# Mutations in a minibinder against a Neisseria Mor domain protein

The target was a Mor transcription activator domain-containing protein from Neisseria, and the sequence used may represent a single domain of it.

Target sequence: MKLPKLTPENLPTVRPYLPDTFLQLETVAGTQTALLLVSEHGGEQFPVAKGATVQGRRRNARITALVGEAAALRLAAYGQQRNIAIPACRKARKVLRNREIRAAYDMAEGSGMTAAALARRYGLNQRAIFNILKRNE

Starting minibinder, 63 residues: SMTLSEQFAAAILIIVELMKLLMRDDLSKEERRILEEARSIVEALKDSIFDAMQEEKRREEQQ

Predicted starting complex, target first:
Amino acid sequence: MKLPKLTPENLPTVRPYLPDTFLQLETVAGTQTALLLVSEHGGEQFPVAKGATVQGRRRNARITALVGEAAALRLAAYGQQRNIAIPACRKARKVLRNREIRAAYDMAEGSGMTAAALARRYGLNQRAIFNILKRNE
Amino acid sequence: SMTLSEQFAAAILIIVELMKLLMRDDLSKEERRILEEARSIVEALKDSIFDAMQEEKRREEQQ
Repeated sequence: MKLPKLTPENLPTVRPYLPDTFLQLETVAGTQTALLLVSEHGGEQFPVAKGATVQGRRRNARITALVGEAAALRLAAYGQQRNIAIPACRKARKVLRNREIRAAYDMAEGSGMTAAALARRYGLNQRAIFNILKRNE
Repeated sequence: SMTLSEQFAAAILIIVELMKLLMRDDLSKEERRILEEARSIVEALKDSIFDAMQEEKRREEQQ
């Protein structure tokens, strides 16, 4: 099961769980660009050329098409080498998943999912489901 | 005072403006040399700030 996506709507609720690299991307290129990169390339090393040359601009055509020229220039300046490490933000997204699991378990009487059904749906064992249900997140 | 993160972002913005200037096709050889030197200096500063940010995080994790 895929982890929930970070969205503008849920991002404020999980800010304590975001990695510093996400916060850096957000500061450099804006919240919308950071969310887009995480959604499309989370966990990847995304190539970005640093050069102001014609070849550098050509190599950056994909990132420019994705985020726009202004954000692409900021990301090119941000990169430490030839790549940008795009965070997967798994910790924050696991918190979102755990909240979904808790909500499904706590649904109105007679309609809640069992721990066994939740384990199957989310690809976890029942022990993990009960540990999630005990957390205060 | 500016946090390290704010200093890093400021350095990035300066580098972006230098990159825009270097893309001009009406630069003299001297103008290009000065801008490339300025970019090199700010790139080194940006890398130094980034290293400081990583060390601060490492110390926080060690408590």

The site on the target combined a largely nonpolar helical surface (Thr27, Val28, Leu73, Ala77 and Tyr78) with polar helical residues (Asp20, Gln24, Arg57 and Arg74) and loops bearing Lys50, Ala52, Gly79 and Gln80. The binder faced it with two helices.

All structures and changes in binding described here were computed, not measured. Each design was compared with the parent sequence, meaning the best sequence up to that point, and only mutations in improved designs were carried forward.

## The Gln80 loop and the surface around Leu73

The first design modeled was D47R, in helix 2, and it appeared to impair binding. Binder Asp47 had only grazed target Gln80, and the arginine variant could not be placed reliably on the target. So slight a contact did not explain the loss.

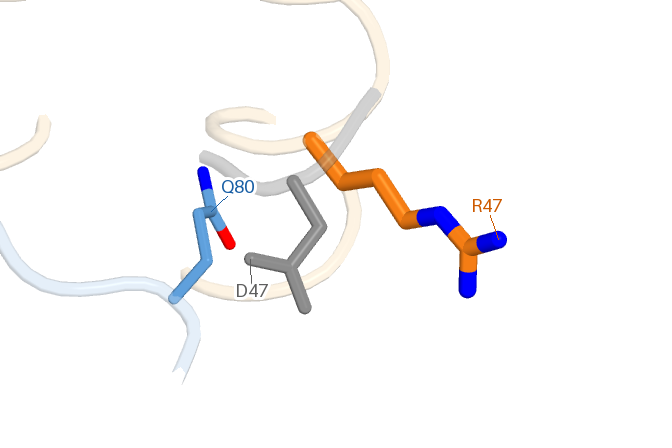
D47R near target Gln80, with the old side chain in gray, the new one in orange and target residues in blue. Here and below, any dashes link polar atoms that lie close in one sampled model; the text goes by what most predictions agree on, which may be fewer bonds.

Carrying M19L in helix 1, the binder was predicted to bind better, and this design became the parent sequence. Met19 had brushed target Lys50, Ala52, Leu73, Ala76 and Ala77, whereas Leu19 packed against Leu73. Binder Met23 also gained contact with Leu73, and binder Lys46 formed a hydrogen bond to the backbone of target Tyr78. The less flexible leucine may have seated both helices better.

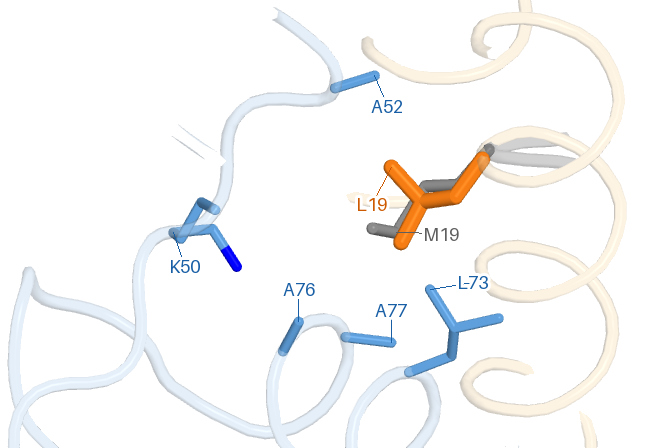
M19L with target Lys50, Ala52, Leu73, Ala76 and Ala77.

I12V + K20Q: a worse binder, by prediction. In helix 1, Ile12 had rested against target Val28, Arg74, Ala77 and Tyr78, and Lys20 against Leu73. No dependable complex emerged for the variant. Trimming a methyl group from a nonpolar contact may have mattered, but its effect could not be separated from that of K20Q.

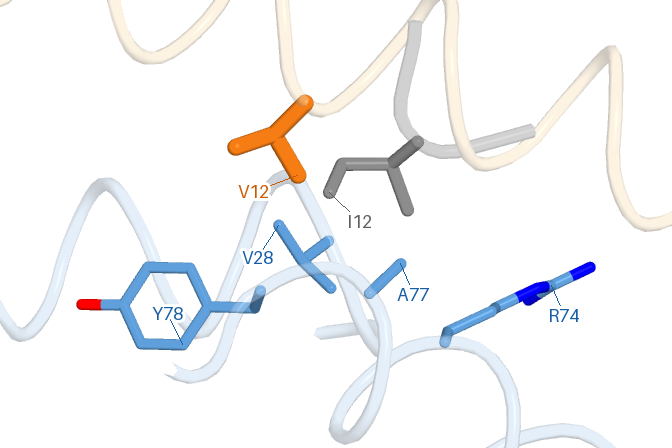
I12V with target Val28, Arg74, Ala77 and Tyr78.

The M23W mutant looked like a step backward in predicted binding. Met23, in helix 1, had lain against target Arg57 and Leu73, while the tryptophan variant had no well-defined binding mode. A rigid indole may not have fitted where a flexible chain did.

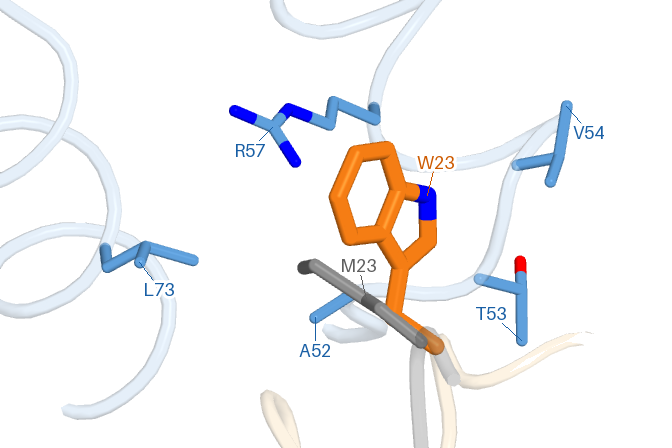
M23W with target Ala52, Thr53, Val54, Arg57 and Leu73.

## The Lys50 loop and the central helical surface

When R39E + Q54D was modeled in helix 2, binding appeared to weaken. Binder Arg39 had donated a hydrogen bond to the backbone of target Lys50, despite their like charges, and binder Gln54 had only just reached Gln24. Glutamate would remove the repulsion but could not donate that bond. The variant's placement was uncertain, and neither mutation was tested alone.

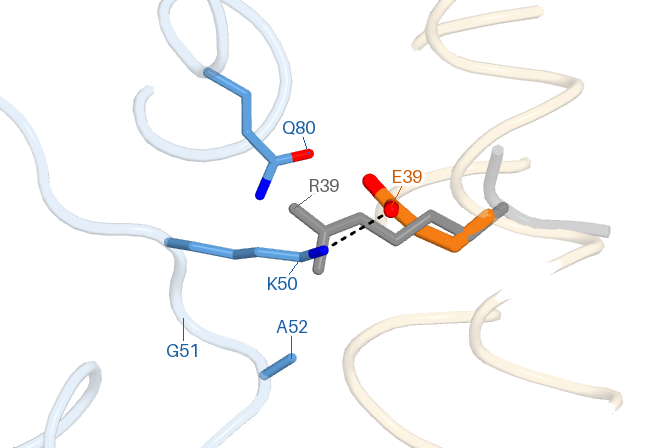
R39E with target Lys50, Gly51, Ala52 and Gln80.

With I12M + R39L, the binder was predicted to bind far worse than the parent sequence. The pair replaced the branched side chain lying on target Val28, Arg74, Ala77 and Tyr78 and removed the hydrogen bond donor to the Lys50 backbone. Either could have contributed, and no trustworthy structure was available to distinguish them.

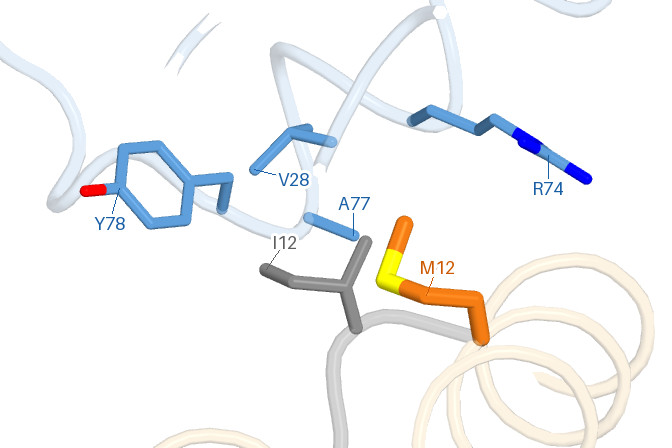
I12M with target Val28, Arg74, Ala77 and Tyr78.

V16F gave a weaker predicted binder. Val16, in helix 1, had sat against target Leu73 and Arg74. The variant could not be positioned with confidence, possibly because a phenyl ring needed more room than this surface allowed.

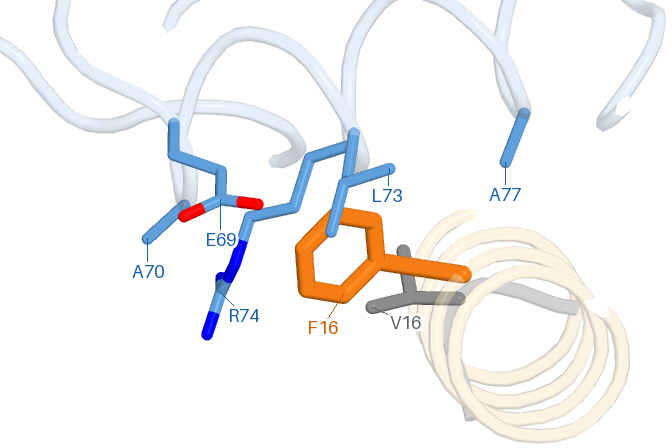
V16F laid onto the pose of the parent sequence, with target Glu69, Ala70, Leu73, Arg74 and Ala77.

The D47A mutant looked like a setback in the predictions. In the parent sequence, which carried Leu19, binder Asp47 formed a hydrogen bond to target Gln80. Alanine could not make that bond, a plausible cause of the loss, although the variant's contacts remained unresolved.

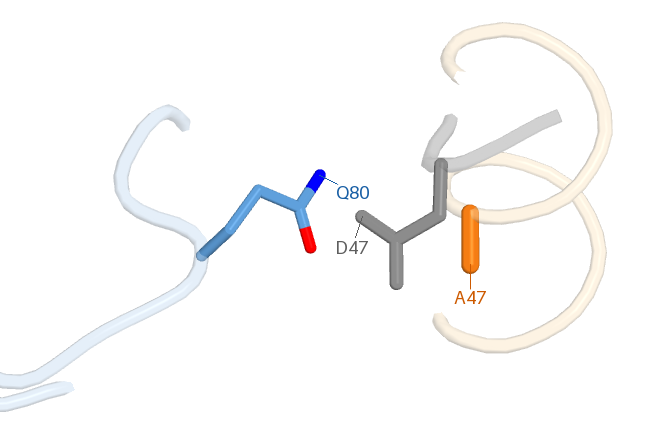
D47A with target Gln80.

## Around target Val28, Arg74 and Tyr78

The next design modeled was F8W + D47N, which appeared to enhance binding and became the parent sequence. In helix 1, Phe8 had contacted target Tyr78, while the larger Trp8 spread across Gln24, Thr27, Val28 and Tyr78. Binder Asn47 kept the hydrogen bond to Gln80. Elsewhere, binder Glu43 gained packing against target Lys50, Ile12 lost contact with Arg74, and Arg39 lost its bond to the Lys50 backbone. The broader aromatic contact offered one explanation, but neither mutation could be credited alone.

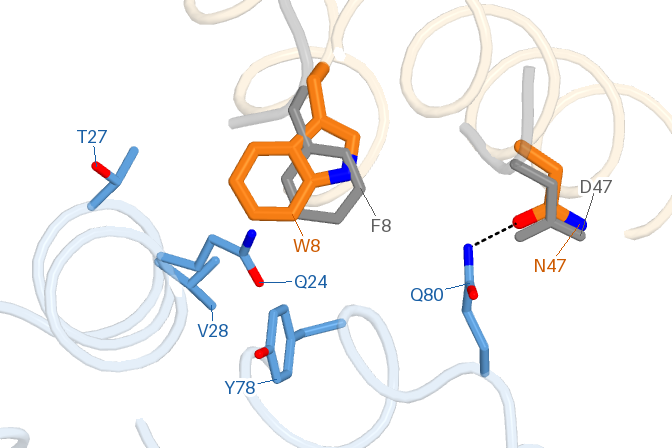
F8W + D47N with target Gln24, Thr27, Val28, Tyr78 and Gln80.

Carrying L13F in helix 1, the binder was expected to bind worse than the parent sequence. Leucine and phenylalanine both leaned on target Arg74, so the contacts did not account for the difference.

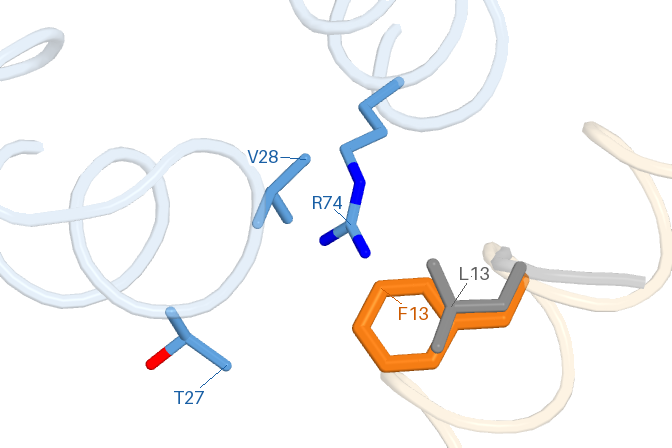
L13F with target Thr27, Val28 and Arg74.

I12L: a far worse binder, as computed. Leu12 retained the contacts of Ile12 with target Val28 and Tyr78 and added Ala77. Binder Leu19 gained Ala76 and Ala77, Trp8 lost Gln24, Glu43 shifted its packing from Lys50 to Gln80, and Lys46 no longer lay near Lys50. These scattered changes suggested that moving the side-chain branch disturbed the seating of the binder, though they did not explain the size of the loss.

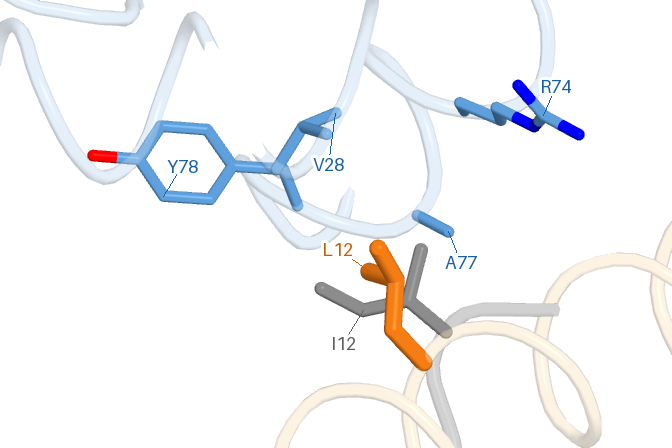
I12L with target Val28, Arg74, Ala77 and Tyr78.

The V16I mutant looked like a large step backward in predicted affinity. Ile16 kept target Leu73 and Arg74 and also reached Ala77. Binder Leu19 gained packing against Leu73, but Trp8 lost Thr27. Together with V16F, this suggested that position 16 had little room for anything larger than valine.

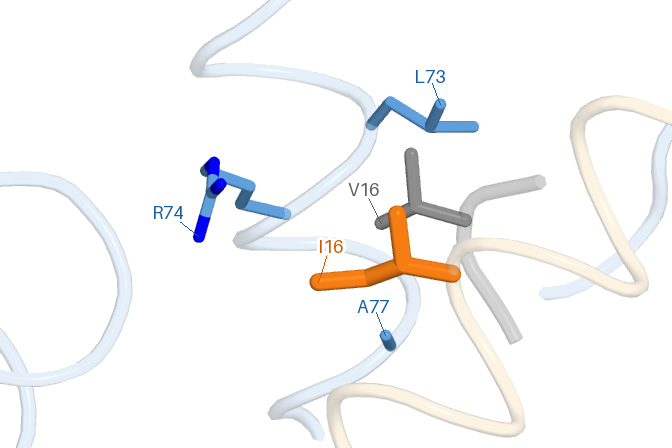
V16I with target Leu73, Arg74 and Ala77.

Modeling of L13D indicated enhanced binding, and the mutation was carried forward. Where Leu13 had packed against target Arg74, Asp13 formed a salt bridge with it, although binder Glu43 lost its packing against Lys50. Read alongside L13F, this implied that the arginine was better served by an opposite charge than by nonpolar bulk.

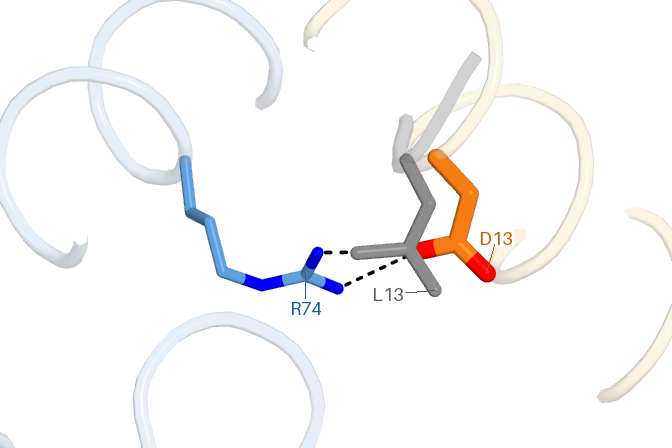
L13D with target Arg74.

## Around target Ala77, Gln24 and Thr27

With I15E in helix 1, the binder was predicted to bind worse than the parent sequence. Both side chains contacted target Ala77, whose methyl group offered a carboxylate no compensation for shedding water. Binder Lys46 lost its hydrogen bonds to the backbone of target Tyr78 and Gly79, Met23 exchanged Arg57 for Ala52, and Leu19 gained Lys50. The misplaced charge and lost bonds probably outweighed the new packing.

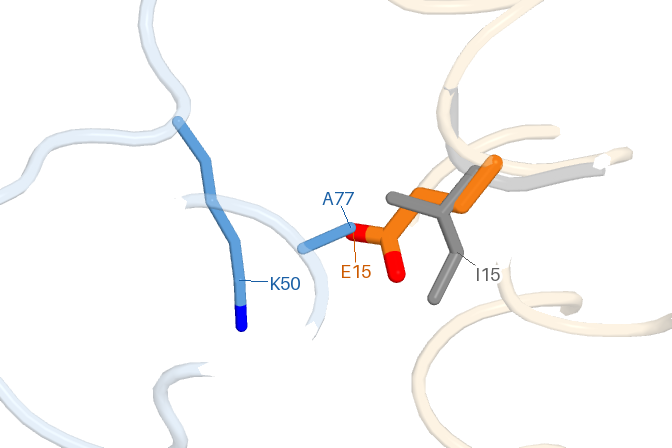
I15E with target Lys50 and Ala77.

E43Y produced a poorer predicted binder. Glu43, in helix 2, had formed a salt bridge with target Lys50, whereas Tyr43 lay against Ala77 and Gln80 and hydrogen-bonded to Gln81. Binder Lys46 moved away from Lys50 and traded its bond to the Ala77 backbone for one to Gln80. Binder Leu19 gained Ala76 and Ala77, and Met23 lost Arg57. The new contacts apparently did not make up for the salt bridge and the other losses.

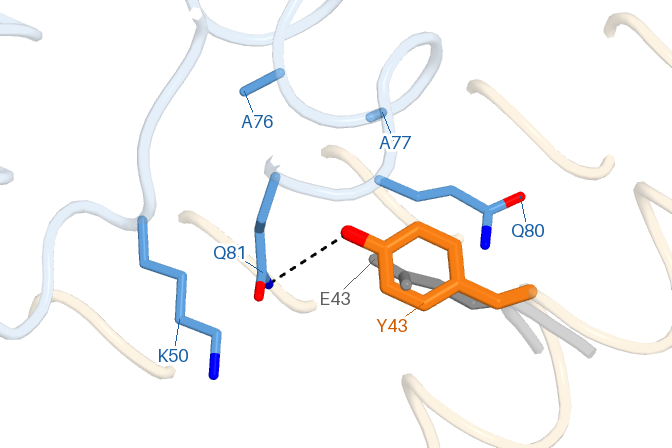
E43Y with target Lys50, Ala76, Ala77, Gln80 and Gln81.

The F50H mutant came out as a loss in computed binding. Phe50, in helix 2, had packed against target Gln24, which His50 only skimmed. Although binder Leu19 gained contact with Ala77, the smaller, more polar ring probably covered Gln24 less well.

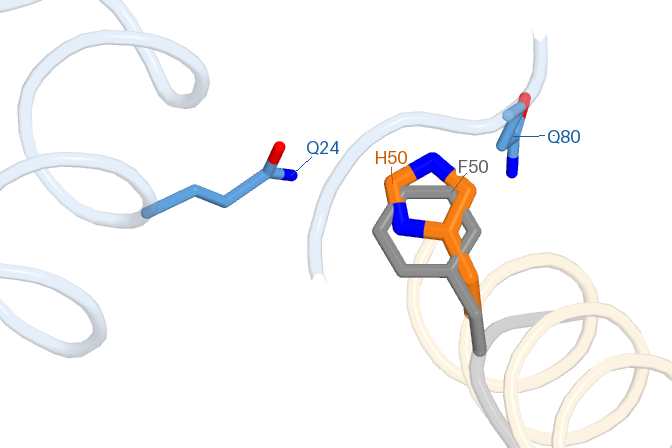
F50H with target Gln24 and Gln80.

When A9V was modeled in helix 1, it appeared to enhance binding and was retained. Ala9 had lightly touched target Thr27, and Val9 made similarly faint contact with Thr27 and Arg74. Valine may have filled a little space, but the contacts did not clearly explain the gain.

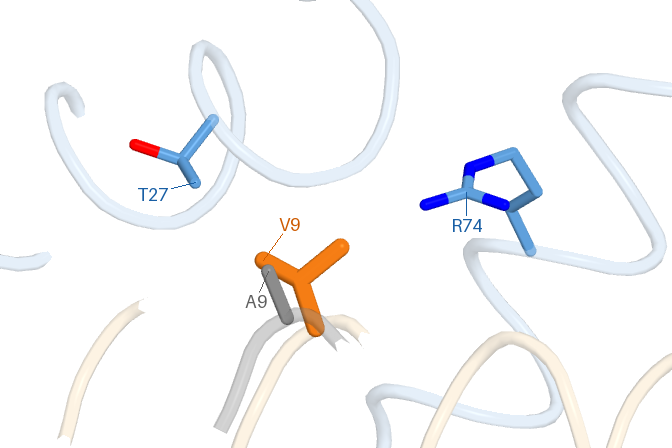
A9V with target Thr27 and Arg74.

## The interface as a whole

The best design carried F8W + A9V + L13D + M19L + D47N. It was predicted to bind far better than the starting sequence, and its interface was modeled with confidence.

Final sequence: SMTLSEQWVAAIDIIVELLKLLMRDDLSKEERRILEEARSIVEALKNSIFDAMQEEKRREEQQ

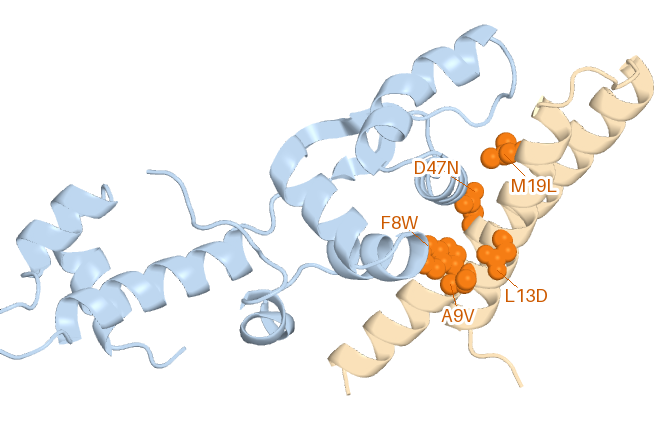
The whole final complex, with the target in pale blue, the binder in pale orange and side chains that differ from the start as orange spheres.

In helix 1, the predictions favored a closely fitted nonpolar face: Ile15 against target Ala77, and Val16, Leu19, Met23 and the side chain of Lys20 around target Leu73. Trp8, introduced together with Asn47, covered target Gln24, Thr27, Val28 and Tyr78. Aspartate was preferred at position 13, opposite target Arg74, and valine over alanine at position 9. Ile12 was not among the main contacts of the final complex, yet every design that replaced it fared worse.

In helix 2, the predictions favored mostly polar partners: an acid at position 43 for target Lys50 and a short hydrogen-bonding side chain at 47 for Gln80, along with phenylalanine at 50 against Gln24. Binder Lys46 bonded to the backbone of target Ala77, Tyr78 and Gly79, and Lys57 paired with target Asp20, although neither lysine was varied.

The predictions disfavored added bulk at binder positions 16 and 23, a reshaped side chain at 12, an acid at 15, the aromatic rings tried at 13 and 43, arginine or alanine at 47, and histidine at 50. Additional contacts were no guarantee of improvement, and mutations as conservative as I12L and V16I caused large predicted losses.